Student: The target is Cupin 2 conserved barrel domain-containing protein, from Actinomycetes.

Target sequence: MPSASRSTTPVGIDLDIVEGRYAELGDYTVAFETFKTDLDVTPYFHGLPGDVCSCKHLGYVTAGQITFRWPDHEETYVEGDAYVAGPGHSPLIAAGTSTVEFTRTADLQPVMEVIGRNIDAMAEARS

Starting binder: DPDAGLTPEERRQVIAAASFFFGGPFDRLRKRLEAAGLSPEEVEERMRALQEWFREDPVGFVRFIRALQ

Computed backbone of the complex, before any changes:
């Protein structure tokens, strides 16, 4: 039975905005993240034709707060809350927030492709 | 040119967006290095270099990860 602990999962990303620790647990990727700054990622989740994100994130806020925004509503979760963030959301995260999130590993790849295309388009428009 | 004239805020936003979704790739990269027989110290050194690449050239790094998939 696979498991992971925040304290023993190796750091994957450690940047000025976020520290992330990641492991595959069966069909899922677990992410233990701590956000160092206020963060708004809205510009990079814009849907291209073919849907930007089909991911469902199952999560728990271990400190701080995170707001998920959809075009017509938003939900804010705080320390102690468990949540399900369906597709189409845009996170707004307060500095000092930490979470643990589970996502089906197979669902991450299509989203990474869309984000990669958006990043490429932005870089091309600037060059 | 890897940054393609992105502003500092745009670079930060690119890194933030990519961070939400590159957890699997970083774990897989670590596992590839371990499978190649690198010592734990060598693995950590290579992981720090990959992290630095992402920080310095997030567009190029994202392109690299996409090519691996």
């Amino acid at each position: 039975m696979p498991s992971a602990s925040r304290s023993t999962t190796p750091v994957g990303i450690d940047l000025d905005i976020v520290e992330g620790r990641y492991a595959e647990l069966g069909d899922y990727t677990v992410a233990f993240e701590t956000f160092k700054t206020d963060l708004d990622v809205t510009p990079y989740f814009h849907g291209l034709p073919g849907d930007v994100c089909s991911c469902k994130h199952l999560g728990y806020v271990t400190a701080g707060q995170i707001t998920f925004r959809w075009p017509d509503h938003e939900e804010t979760y705080v320390e102690g809350d468990a949540y399900v963030a369906g597709p189409g959301h845009s996170p707004l995260i307060a500095a000092g927030t930490s979470t643990v999130e589970f996502t089906r590993t197979a669902d991450l790849q299509p989203v990474m492709e869309v984000i990669g295309r958006n990043i490429d388009a932005m870089a091309e428009a600037r060059s | 040119d890897p940054d393609a004239g992105l502003t500092p805020e745009e670079r930060r936003q690119v890194i933030a967006a990519a961070s939400f979704f590159f957890g699997g790739p970083f774990d897989r990269l670590r596992k590839r290095l371990e499978a190649a027989g690198l010592s734990p110290e060598e693995v950590e050194e290579r992981m720090r270099a990959l992290q630095e690449w992402f920080r310095e050239d997030p567009v190029g790094f994202v392109r690299f990860i996409r090519a691996l998939q």

Every structure and effect on binding here is a computed prediction, presumably a fair guess, but never a measurement.

How does the first round go, with p.Arg30Ile and p.Arg66Gln in the binder?

Tutor: It ranks lower than the start. Arg30, in helix 1, had touched target Pro10 and hydrogen-bonded to the Val11 backbone, while Arg66, in helix 3, formed salt bridges with target Glu113 and Asp120. Neither replacement is charged, but the variant has no reliable placement and the effects cannot be separated. The start remains the parent, the best design so far.

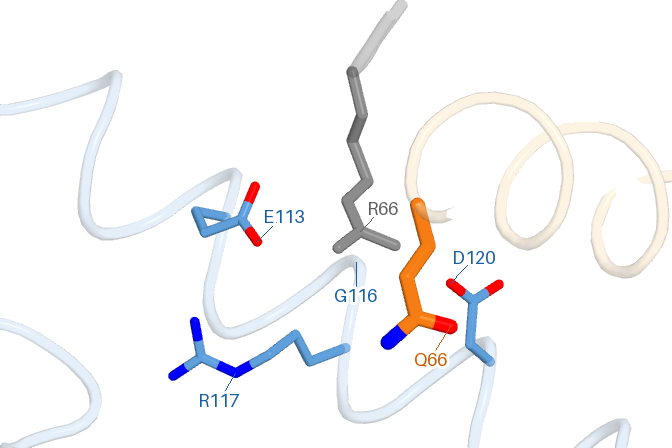
p.Arg66Gln overlaid on the parent's pose near target Glu113 and Asp120, with the old side chain gray, the new one orange and target residues blue. Here and below, any dashes link polar atoms that lie close in one sampled model; the text counts only contacts that most of the models share.

Student: What about p.Arg12Val with p.Phe21Met?

Tutor: The pair ranks worse and is dropped. In helix 1, Arg12 only grazed target Ile17, whereas Phe21 rested on target Val111 and Ile115. Losing the ring may matter more, though no dependable pose confirms that.

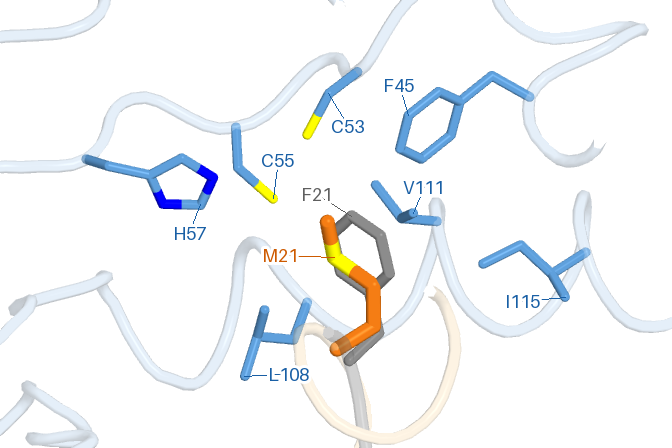
p.Phe21Met near target Phe45, Val111 and Ile115.

Student: And p.Phe26Glu?

Tutor: That is predicted to weaken binding, so the parent stays. This helix 1 ring lay against target Gly12 and Ile13. The variant's placement is uncertain, but a carboxylate probably suits that nonpolar patch poorly.

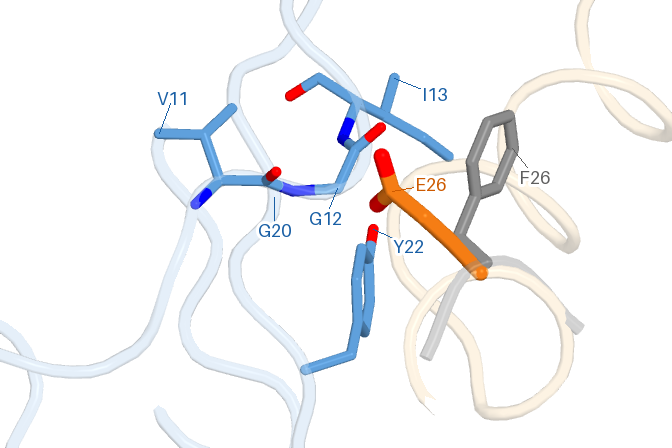
p.Phe26Glu overlaid on the parent's pose near target Gly12 and Ile13.

Student: What does p.Ser19Ala do?

Tutor: It ranks higher and becomes the parent. Ser19, in helix 1, only brushed the target. Alanine settles against target Val18, and its backbone hydrogen-bonds to target Tyr22. A methyl group may be easier to bury here than a hydroxyl. Elsewhere, binder Gln51 gains a hydrogen bond to the target's Asp14 backbone.

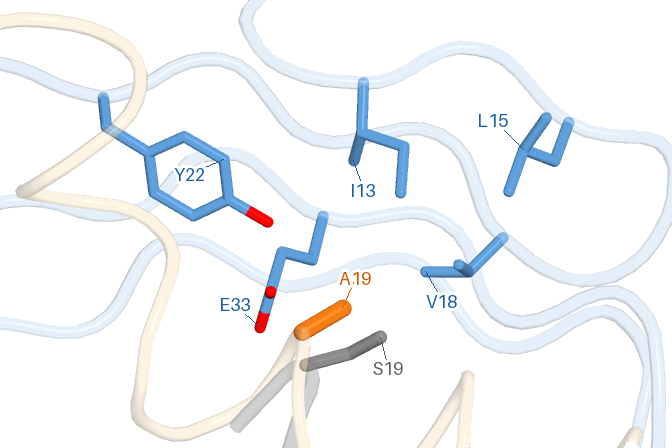
p.Ser19Ala near target Ile13, Val18 and Tyr22.

Student: How does p.Phe20Gln fare?

Tutor: It ranks far lower and is discarded. From helix 1, Phe20 reached target Phe35, Pro91 and Ile93. The variant cannot be placed with confidence; presumably a polar amide is a poor substitute in that hydrophobic pocket.

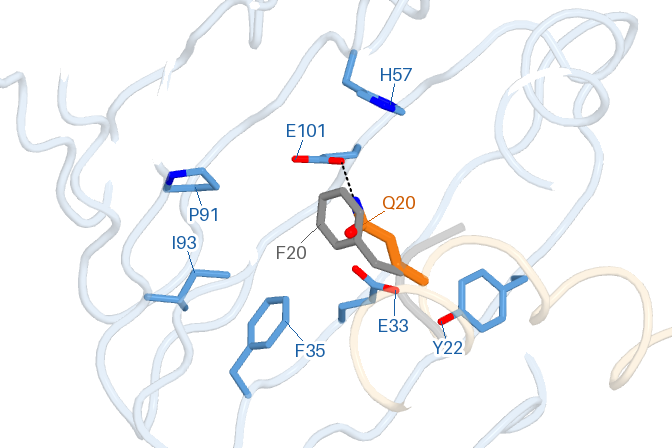
p.Phe20Gln near target Phe35, Pro91 and Ile93.

Student: And p.Gln51Asn?

Tutor: This swap is predicted to strengthen binding greatly, and it is carried forward. In helix 2, Gln51 touched target Ile13 and hydrogen-bonded to the backbone of target Gly12 and Asp14. Asparagine keeps all that and also fits against Asp14. Being one carbon shorter, it may hold its amide against the strand with less flexibility to lose. Binder Pro25 and Val62 also regain contact with target Met112 and Ile119, respectively, while binder Ala19 loses its hydrogen bond.

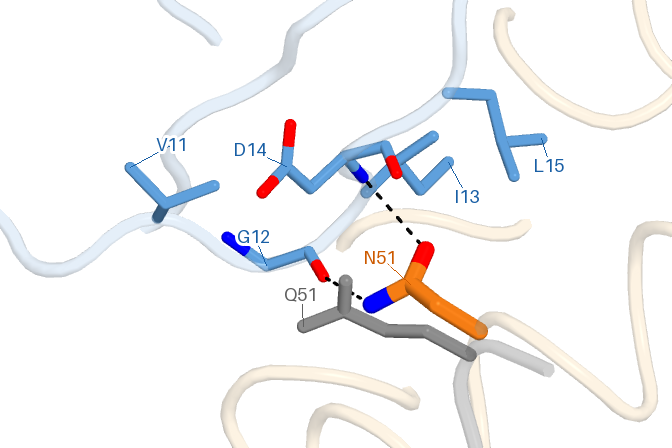
p.Gln51Asn near target Gly12, Ile13 and Asp14.

Student: What comes of p.Leu6Tyr with p.Phe54Val?

Tutor: They rank far worse and are dropped. In a binder loop, Leu6 met target Met122 and Arg126; tyrosine meets Met122 and Ala123 and hydrogen-bonds to the target's Ile119 backbone. In helix 2, Phe54 covered target Ile13 and Leu15, but valine reaches only Leu15. Added bulk at one site or lost bulk at the other could be responsible.

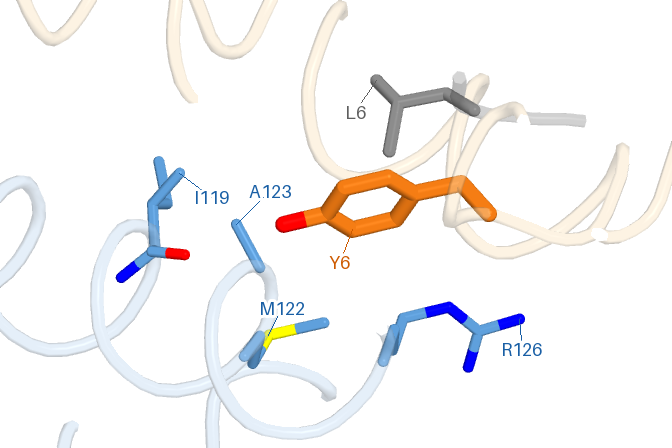
p.Leu6Tyr near target Ile119, Met122, Ala123 and Arg126.

Student: How about p.Phe21Arg with p.Gly23Ile?

Tutor: That ranks far lower, with no trustworthy pose, and the parent stands. In helix 1, Phe21 sat among target Phe45, Val111 and Ile115, while Gly23 skimmed target Ile13 and Tyr22. A buried charge and crowding by isoleucine are both plausible causes.

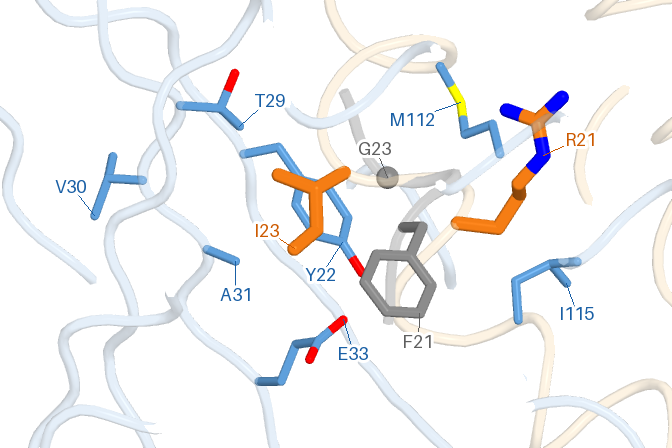
p.Phe21Arg and p.Gly23Ile overlaid on the parent's pose near target Tyr22, Met112 and Ile115.

Student: And p.Phe54Leu with p.Gln69Arg?

Tutor: The pair ranks better, and both swaps join the parent. Leu54 keeps target Leu15 but gives up Ile13, as valine did, so that loss alone seems tolerable. At the binder's tail, Gln69 leaned on target Gln109, which arginine scarcely reaches. Binder Leu6 gains target Ala123, but the contacts do not really explain the improvement, and neither swap can take sole credit.

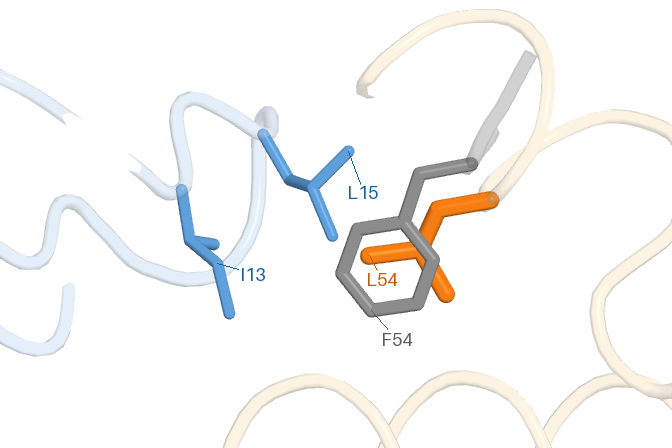
p.Phe54Leu near target Ile13 and Leu15.

Student: What about p.Phe20Gln with p.Val62Arg?

Tutor: Binding is predicted to weaken sharply, so neither is kept. The parent's Phe20 contacts target Phe35, Val41, Ile66, Pro91 and Ile93, and its Val62, in helix 3, meets target Ile119. Both hydrophobic side chains turn polar, and no clear pose emerges.

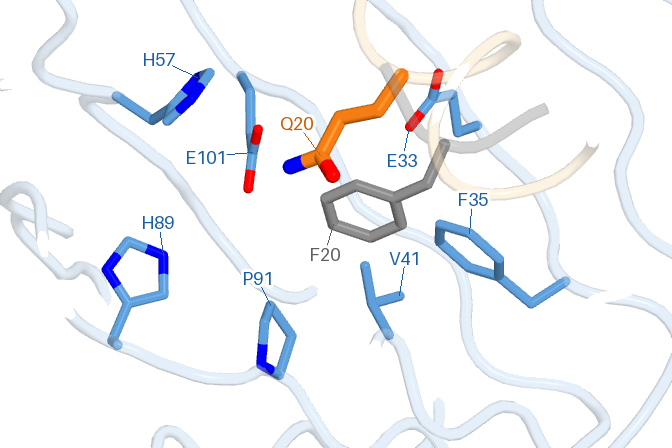
p.Phe20Gln near target Phe35, Val41 and Pro91.

Student: What does p.Phe22Val do?

Tutor: It ranks far lower and is set aside. Phe22, in helix 1, lay on Met112 and Ile115 of a target helix. Valine touches target Ile13 instead, and binder Phe20 loses target Phe35 and Ile93. The large ring may therefore help seat its neighbours too.

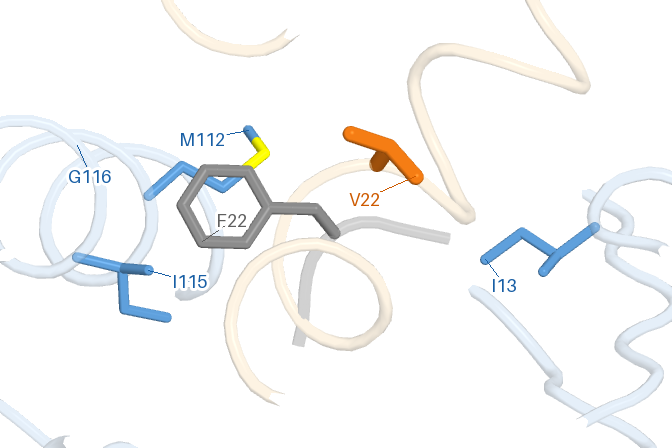
p.Phe22Val near target Ile13, Met112 and Ile115.

Student: And p.Phe20Gln with p.Asp27Ser?

Tutor: That ranks worse, leaving the parent unchanged. Gln20 makes only glancing contact with the pocket that phenylalanine filled. Asp27, also in helix 1, touched target Tyr22 and Ala23 and hydrogen-bonded to the backbone of target Glu24, close to that residue's negative charge. Serine retains only Tyr22.

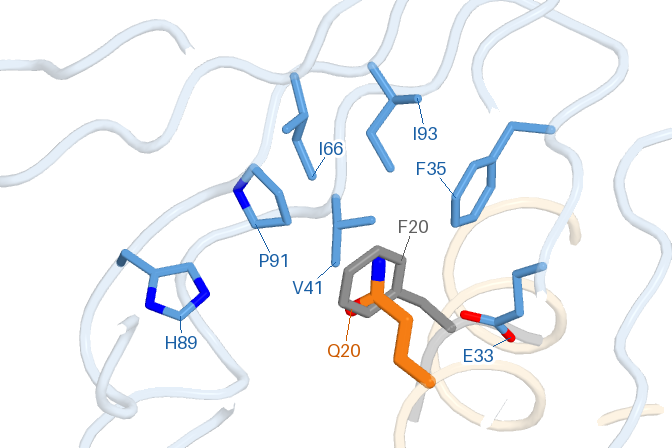
p.Phe20Gln near target Phe35, Ile66, Pro91 and Ile93.

Student: How does p.Val62Arg do alone?

Tutor: It ranks far worse and is dropped. Valine offered target Ile119 a compact nonpolar partner. Long, charged arginine probably fits badly, though its placement is too uncertain to tell.

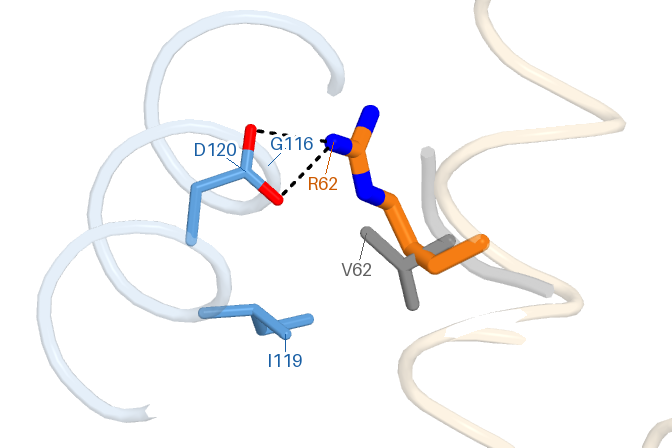
p.Val62Arg near target Gly116, Ile119 and Asp120.

Student: And p.Phe20Gln alone, on this parent?

Tutor: It ranks far lower and is not kept. Glutamine gives up the pocket contacts and merely brushes target Glu33, Phe45 and His57. The drop was smaller alongside p.Asp27Ser, which suggests that serine softens it, perhaps by removing repulsion from target Glu24.

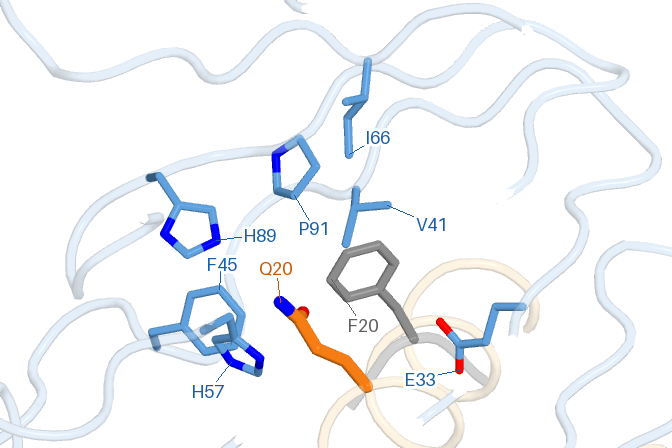
p.Phe20Gln near target Glu33, Phe45 and His57.

Student: What about p.Ala17Val with p.Val62Arg?

Tutor: They are predicted to weaken binding greatly, so the parent stays. In helix 1, Ala17 touched target Tyr44, and valine adds target Val41 and Ile115. Arg62 trades target Ile119 for Gly116 and a salt bridge with Asp120. Meanwhile binder Phe20 loses target Val41, and binder Arg66 loses target Gly116, so the new contacts may simply displace useful ones.

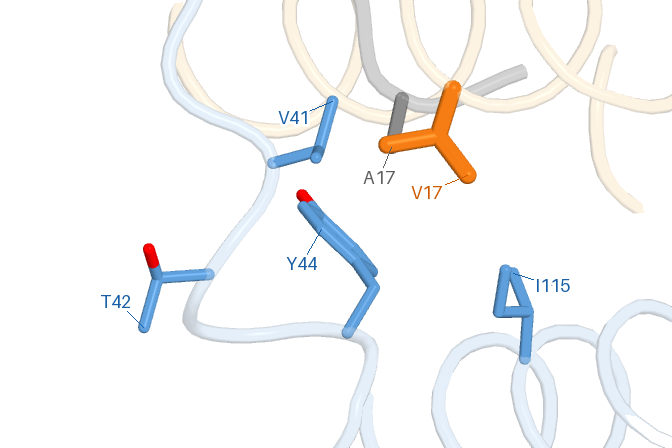
p.Ala17Val near target Val41, Tyr44 and Ile115.

Student: And p.Arg12Ala with p.Val62Arg?

Tutor: This ranks far lower, lacks a reliable pose and is discarded. Binder Arg12 had no lasting target contact. Replacing Val62 beside target Ile119 is probably explanation enough, given its effect alone.

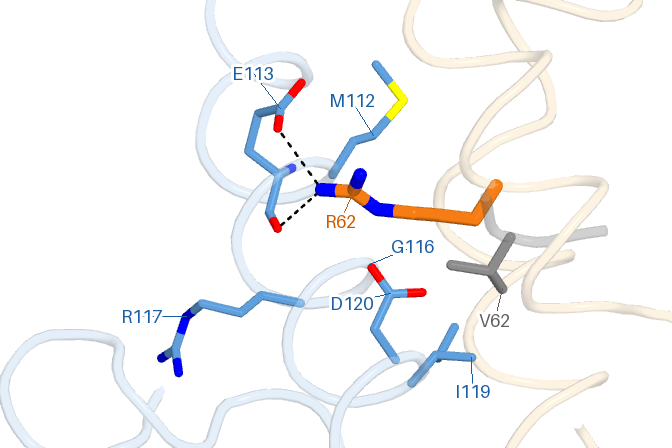
p.Val62Arg near target Gly116, Arg117, Ile119 and Asp120.

Student: How does p.Trp53Phe fare?

Tutor: It ranks far worse and is dropped. Neither ring at this helix 2 position steadily touches the target. Yet contacts shift elsewhere: binder Ala17 loses target Tyr44 and binder Pro25 loses target Met112, while binder Arg12 and Ile15 gain target Ile17. Tryptophan may support the binder's own fold, but the contacts give no direct explanation.

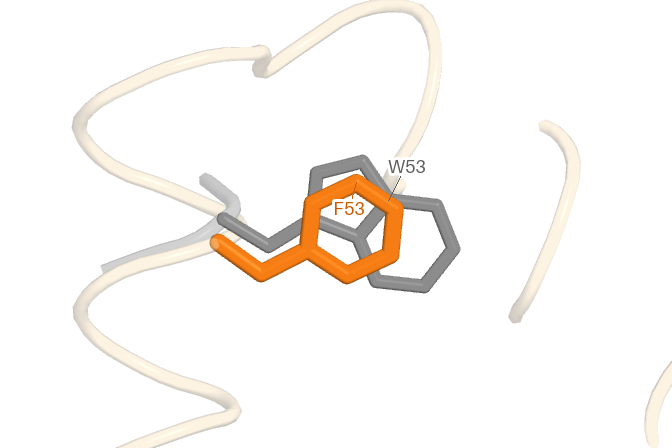
p.Trp53Phe, with no target residue close enough to draw.

Student: Which design is best overall?

Tutor: The one carrying p.Ser19Ala, p.Gln51Asn, p.Phe54Leu and p.Gln69Arg. It ranks far higher than the start, with a confidently predicted interface.

Final binder: DPDAGLTPEERRQVIAAAAFFFGGPFDRLRKRLEAAGLSPEEVEERMRALNEWLREDPVGFVRFIRALR

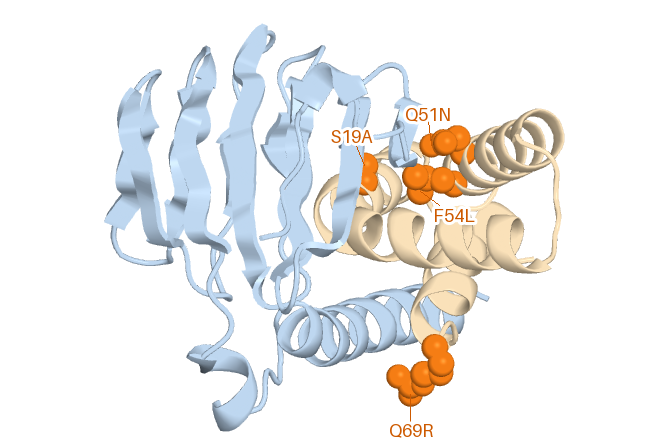
The final complex, with the target pale blue, the binder pale orange and side chains that differ from the start as orange spheres.

Student: So what does this target want from a binder?

Tutor: The predictions favor large hydrophobic rings on binder helix 1: Phe20 in the pocket around target Phe35 and Pro91, Phe21 and Phe22 around target Ile115, and Phe26 on target Gly12 and Ile13. They favor compact side chains elsewhere on the binder: alanine at 19, asparagine at 51 to hydrogen-bond with the target's strand backbone, and valine at 62 against target Ile119. Leucine serves at 54 against target Leu15, at least alongside binder Arg69.

The best design also keeps binder Arg30 at the target's Val11 backbone and binder Arg66 facing target Glu113 and Asp120, though these were only changed together. The predictions argue against polar or charged replacements at binder positions 20, 26 and 62, against shrinking Phe22, and against assuming that Trp53 is free to change because it makes no steady target contact.